The surface we are covering belongs to a protein-disulfide isomerase from Streptomyces. It is built mostly from helices, with a few loops alongside, and it mixes greasy leucine, isoleucine and aromatic side chains with acidic aspartates and glutamates.

Here is the target: MRTVDWAGAVPGWKTDRMSDSSPVPSSVVLDVWCELQCPDCRQALDDLRALRARYGDRLDIRLRHFPLEKHKHAFAAAQAAEEAAEQGQAWPYVEAVLGRVEQLDRAGEPFLVEAARELGLDAEEFDTALIDGRHILIVDADQAEGKAIGVTGTPTYVIGGERLDGGKSQEGLRERVEEIADRLLAESA

And here is our starting minibinder, with 65 residues and two helices: MTARERREYQQLLRELRIIHRTWMKKVAYLADNNGTEDVRPRLRLSTRRADQVARGIAWTEEILA

A model of the two together, with the target as the first chain:
């Protein structure tokens, strides 16, 4: 009996550095608990782009999977995002899916595979990855950690020990993240 | 069986149960949504995968018994 390897690699989607260098200890971590069937996470994309542009490597933005139980395709979409990361295109895939969340709602996994094909990814490998379960445990581990730290909705930001809930309102969230990041970076200088 | 080996099988069992629940949700979804698209090949494959994982769970439970 062949053993199936259910452990996934750490995806590049989590701002993984591919260098052989040590981690940058002065960087500030921003965890963003998110799922791809959530329109509020679609809304958050502009703020995440602005944060990455402003802080570069000084802010380590990590997208954490938190598929909401009410969204039938969120778990599959999280697995698809992991496969896109394996194929080197995590962010373009996440943006493509969130940009068409209504199509994910209607079509489910066929849409996830078609979105990969449109980006030039290996669509047959994508379809296989959704069937063979290779990314299930990574997604489940993120969701379990989110629940353990009190995440109840998406998007939720965690930075400097502070949890910022964006599921009710995203007004002022980027500014609050910037305030915390600036303080933490000044303290480590 | 060593304590380390027992912990490894316990972890495997937890992981297989997570995988099995995920497959069972997909099977339920496919069974409910066989309208304008022919989902039968994917439903059959997903059901077979769920059955395979269920057998792995039973085997692991027997080892740990």
């Amino acid at each position: 009996m062949r053993t199936v390897d259910w452990a996934g690699a750490v995806p590049g989607w989590k701002t993984d550095r591919m260098s052989d260098s040590s981690p940058v200890p002065s960087s500030v971590v921003l965890d963003v608990w998110c799922e791809l069937q959530c329109p509020d996470c679609r809304q958050a994309l502009d703020d995440l782009r602005a944060l990455r542009a402003r802080y570069g490597d000084r802010l380590d933005i990590r997208l954490r999977h938190f598929p909401l139980e009410k969204h039938k395709h969120a778990f599959a979409a999280a697995q698809a995002a992991e496969e896109a990361a394996e194929q080197g295109q995590a962010w373009p895939y996440v943006e493509a899916v969130l940009g068409r969340v209504e199509q994910l709602d209607r079509a489910g996994e066929p849409f996830l595979v078609e979105a990969a094909r449109e980006l030039g990814l290996d669509a047959e490998e994508f379809d296989t990855a959704l069937i063979d379960g290779r990314h299930i445990l990574i997604v489940d581990a993120d969701q379990a950690e989110g629940k353990a730290i009190g995440v109840t909705g998406t998007p939720t930001y965690v930075i400097g020990g502070e949890r910022l809930d964006g599921g009710k309102s995203q007004e002022g969230l980027r500014e609050r993240v910037e305030e915390i990041a600036d303080r933490l970076l000044a303290e480590s200088a | 069986m060593t304590a380390r080996e027992r912990r490894e099988y316990q972890q495997l069992l937890r992981e297989l149960r997570i995988i099995h629940r995920t497959w069972m949700k997909k099977v339920a979804y496919l069974a409910d949504n066989n309208g304008t698209e022919d989902v039968r090949p994917r439903l059959r494959l997903s059901t077979r995968r769920a059955d395979q994982v269920a057998r792995g769970i039973a085997w692991t439970e027997e080892i740990l018994a």

We take the mutations in turn, making each on the best design so far, the current lead, and comparing it with that lead. All structures and binding changes come from a computational model's view of each interface, and none is measured.

## Design 1: L16R

We begin in the first helix with L16R, which is predicted to bind worse. The leucine only grazes the target's W6, yet with arginine there the binder cannot be placed reliably. A long, charged side chain may be unwelcome beside that ring, though so light a contact explains little. We keep the leucine.

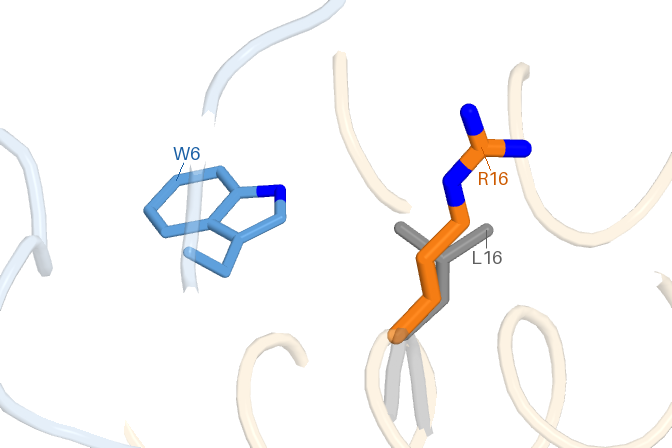
L16R near target W6, with the old side chain in gray, the new one in orange and target residues in blue. Throughout, dashed lines are the polar contacts of just the one model drawn; the text goes by what most predictions agree on, which may be fewer bonds.

## Design 2: E15V

One position back, E15V gives a poorer predicted binder. The glutamate rests against the target's L137, while the valine variant has no dependable binding arrangement to inspect. Valine might look like a natural partner for leucine, but it branches right next to the backbone, which may fit this helical site badly. The starting design remains the current lead.

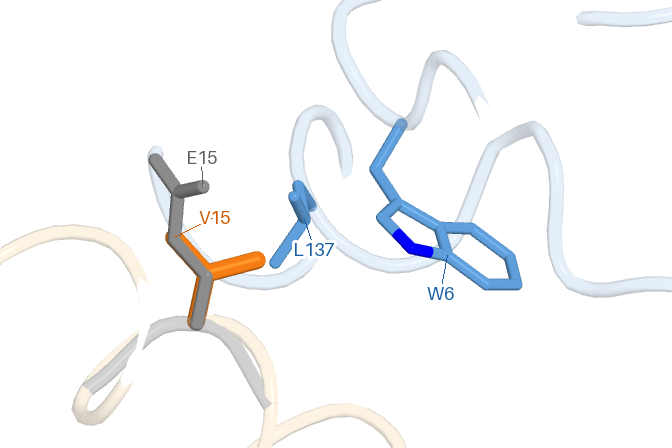
E15V, shown with target residues W6 and L137.

## Design 3: R42Y

In the second helix we try R42Y, and predicted affinity is lower. The arginine forms salt bridges with the target's E109 and D127 and lies against I131. Tyrosine could offer packing, but it has no positive charge for those acids. That is the likely problem, although the variant's placement is too uncertain to confirm it. Arginine stays.

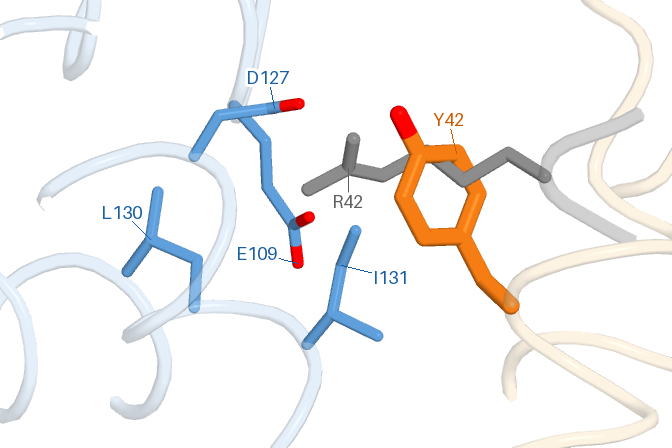
R42Y among target residues E109, D127, L130 and I131.

## Design 4: P41R

Next door, P41R makes a far better predicted binder. The proline has no lasting contact with the target, whereas arginine forms a salt bridge with D127. The binder also shifts: its W23 leaves the target's D132, settles against L130 and G133, and hydrogen bonds to the backbone of I131.

The added charge plausibly suits this acidic patch, and removing proline may also steady the second helix. We cannot separate those effects. This design becomes the current lead.

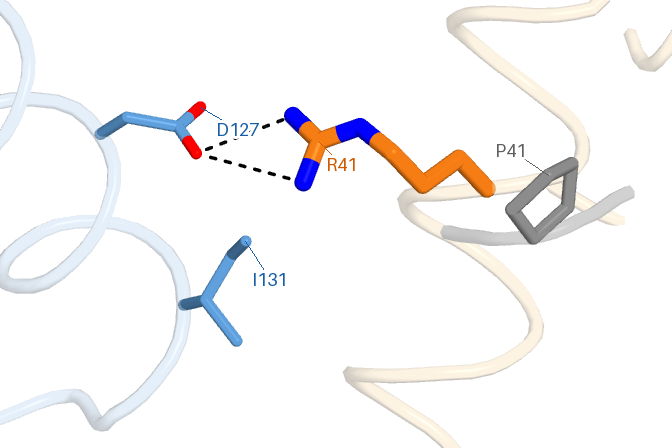
P41R beside target residues D127 and I131.

## Design 5: R49P

With R49P, further along the same helix, predicted binding is greatly reduced. The arginine leans on the target's D132 and hydrogen bonds to its backbone. With proline, no convincing complex emerges. Proline cannot donate that bond and tends to break helices, so we may be losing both a contact and the structure beneath it. We discard the mutation.

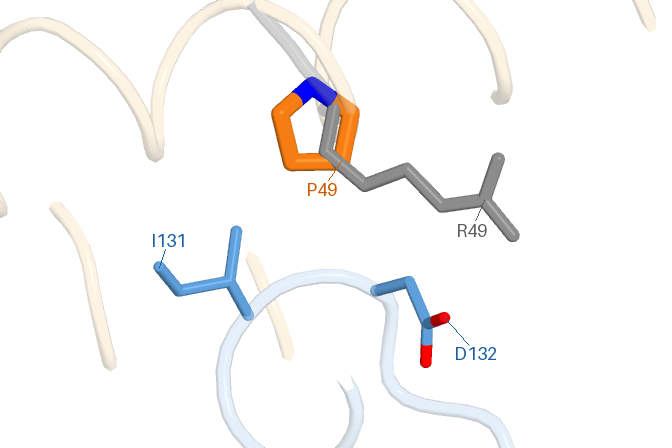
R49P with target residues I131 and D132.

## Design 6: I18V

Back in the first helix, I18V is predicted to bind worse. Both side chains touch the target's L137 and D140, but valine is a carbon smaller and may fill the space less well. Elsewhere, binder W23 trades its contacts with L130 and the I131 backbone for D132, and binder R42 loses its packing against E109. A small trim seems to unsettle the wider interface, and isoleucine stays.

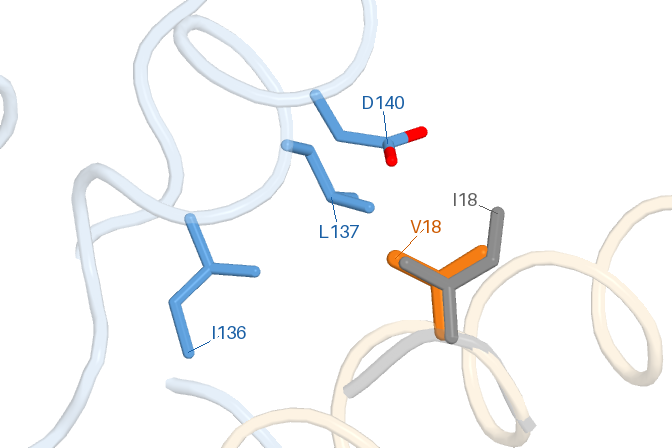
I18V facing target residues I136, L137 and D140.

## Design 7: T22H

One turn along, we make T22H, and predicted binding is improved. Histidine keeps the threonine's contacts with the target's F75 and I136, and also reaches D140 with a hydrogen bond. Its ring seems well suited to a spot where nonpolar surface meets an acid.

Other binder residues adjust too. R21 gains a salt bridge with target D140, V53 meets target W13, and W23 exchanges target L130 and the I131 backbone for D132. That same exchange accompanies I18V, so it does not track the outcome. We carry T22H forward.

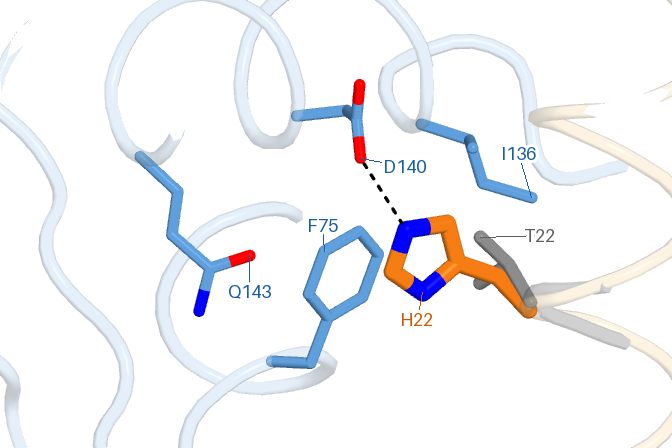
T22H with target residues F75, I136, D140 and Q143.

## Design 8: V39N

V39N, in the second helix, gives higher predicted affinity. The valine makes no consistent contact, and asparagine merely brushes the target's P110, so the contacts do not explain the gain. A polar residue may simply be more comfortable here. The mutation joins the current lead.

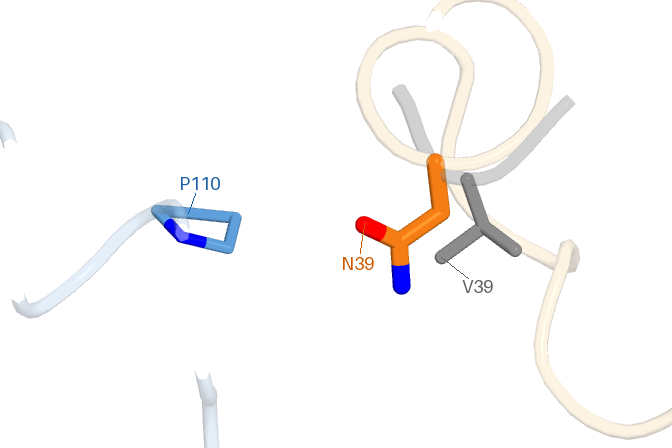
V39N near target residue P110.

## Design 9: I18M

Now we try I18M and get a poorer predicted binder. Methionine still touches the target's D140, but lies against I136 instead of L137. Meanwhile, D140 loses both its salt bridge with binder R21 and its hydrogen bond with binder H22. Taken with valine, this suggests that isoleucine's particular shape helps seat the first helix, and that being hydrophobic is not enough. We keep I18.

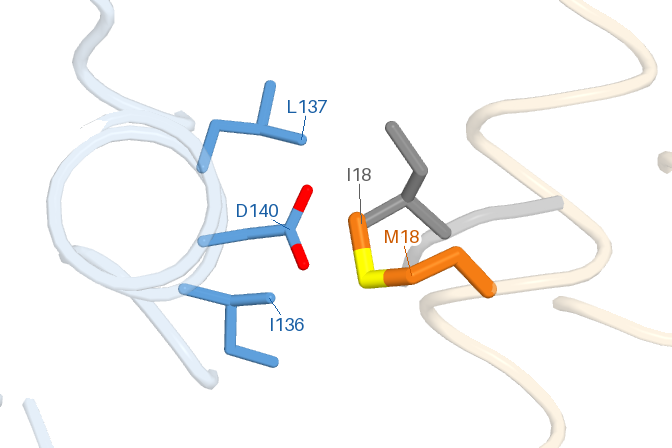
I18M alongside target residues I136, L137 and D140.

## Design 10: E15D

With E15D, predicted binding is essentially unchanged. Aspartate keeps the negative charge on a shorter side chain and still rests against the target's L137. The extra reach of glutamate appears unnecessary, but shortening it gains nothing, so the current lead stands.

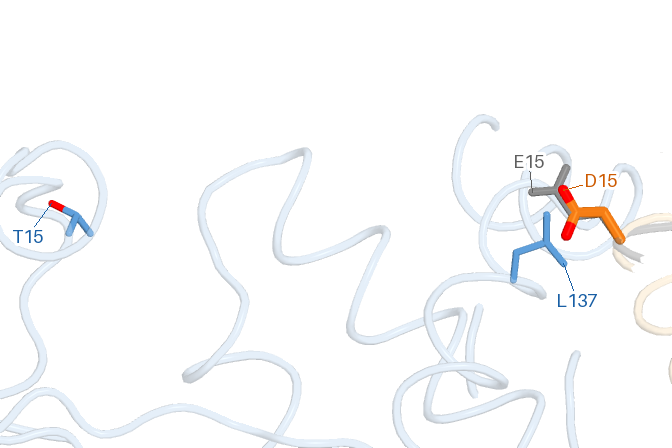
E15D beside target residues T15 and L137.

## Design 11: R41K

R41K swaps one positive residue for another, and predicted affinity is lower. The arginine's salt bridge with target D127 disappears, and lysine finds no stable partner. Charge alone is apparently insufficient: arginine reaches further, and its flat guanidinium group pairs well with a carboxylate. This also suggests that P41R does more than remove a proline. We retain arginine.

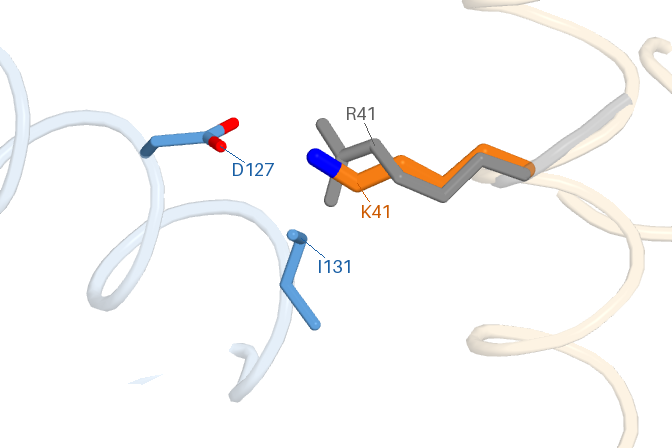
R41K with target residues D127 and I131.

## Design 12: W59E

Near the end of the second helix, W59E is predicted to bind about as well as the current lead. Tryptophan lies against the target's V4 and W6, and glutamate gives up those contacts. Binder V53 also parts from target W13. This packing seems to contribute little, despite the size of the ring. With no gain, the mutation is left behind.

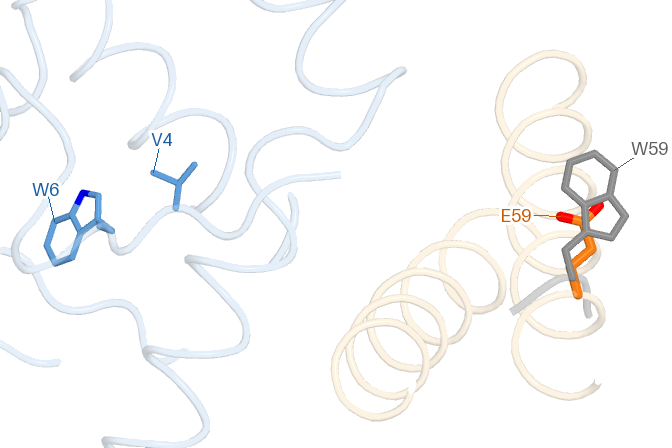
W59E near target residues V4 and W6.

## Design 13: E15W

E15W leaves predicted affinity about the same. Tryptophan keeps the contact with the target's L137 and adds T15, to no clear benefit. Since glutamate, aspartate and tryptophan all serve here, neither charge nor size looks decisive. Valine alone branches at its first side-chain carbon, which may be why it fares differently. We stay with glutamate.

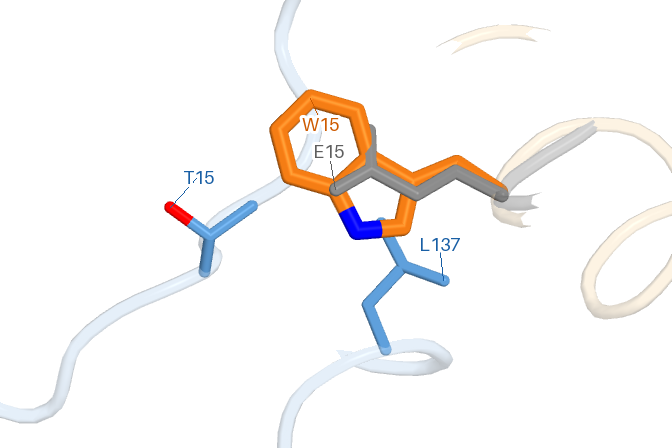
E15W shown with target residues T15 and L137.

## Design 14: R55V

For R55V, in the second helix, we see no real change in predicted binding. Neither residue engages the target consistently. Binder W59 does lose touch with target W6, which again suggests that this contact is dispensable. The current lead is unaltered.

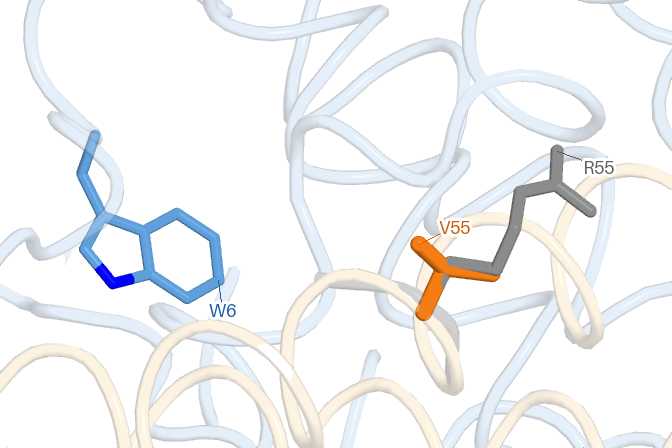
R55V, with target residue W6 drawn.

## Design 15: G56E

At the next position, G56E is neither a better nor a poorer predicted binder. Glycine just skims the target's W6, and glutamate has no regular partner. Binder residues L16, I19 and V53 all lose contact with target W13, so the predictions appear tolerant of looser packing on that loop. We do not carry this forward.

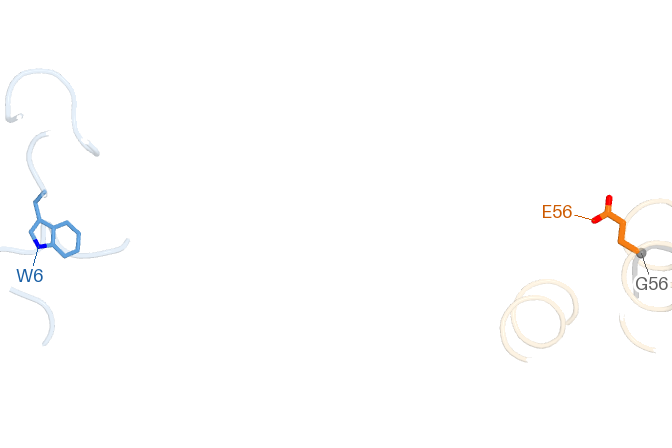
G56E near target residue W6.

## Design 16: K26A

Returning to the first helix, we make K26A, and predicted binding is reduced. Lysine forms a salt bridge with the target's E109 and a hydrogen bond to the backbone of L130. Alanine can make neither. Binder R42 also comes away from target P110, and binder V53 from target W13. The loss of the lysine's polar contacts is the likeliest cause, and we keep K26.

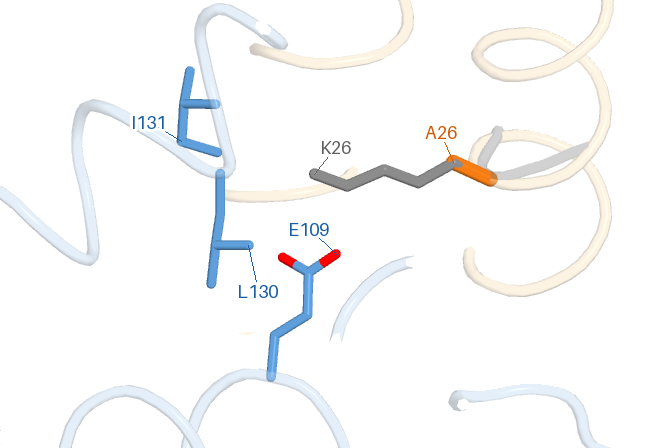
K26A among target residues E109, L130 and I131.

## Design 17: W23L

W23L, also in the first helix, is predicted to bind better. Tryptophan spreads across the target's I131, D132 and I136, while leucine touches only I136. The lost contacts do not explain an improvement. We have seen this tryptophan switch partners between designs, so perhaps its bulky ring fits awkwardly where a compact hydrophobic side chain sits easily. We keep the leucine.

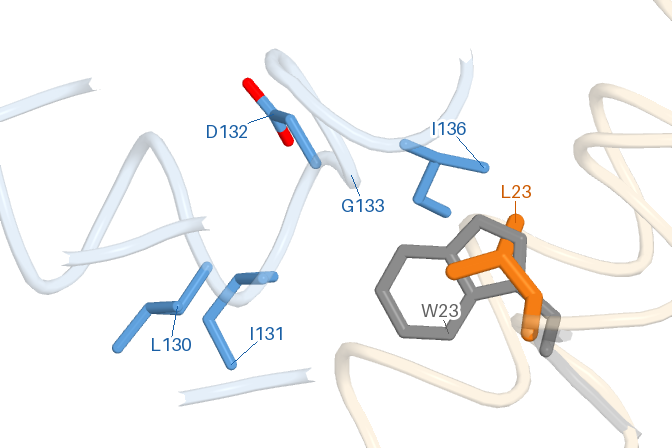
W23L with target residues L130, I131, D132, G133 and I136.

## What this target wants

The best design overall carries T22H+W23L+V39N+P41R, and it is predicted to bind far better than the start, with a confidently modelled interface.

Its sequence is: MTARERREYQQLLRELRIIHRHLMKKVAYLADNNGTEDNRRRLRLSTRRADQVARGIAWTEEILA

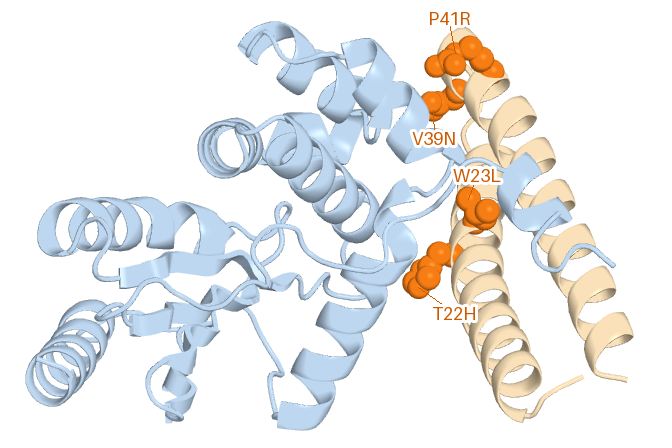
The whole final complex, with the target in pale blue, the binder in pale orange and side chains that differ from the start as orange spheres.

The predictions favor long, positive side chains facing the target's E109 and D127: lysine at binder position 26 and arginines at 41 and 42. Nearby, binder R49 holds the backbone of target D132.

Over the target's I136 and L137, they favor hydrophobic residues of the appropriate shape, with isoleucine at 18 and leucine at 23. Histidine at 22 combines packing on target F75 and I136 with a hydrogen bond to D140. Binder I19, R21, Y29 and L45 also line the modelled interface, though no mutation tests them. Asparagine is preferred to valine at 39 for unclear reasons, while positions 55, 56 and 59 tolerate the changes tried.

The predictions argue against proline at 49, arginine at 16, valine at 15, and stripping the positive charge from 26 or 42. They also warn us about swaps that look conservative: lysine at 41, and valine or methionine at 18, all preserve the general chemistry and still lower predicted affinity.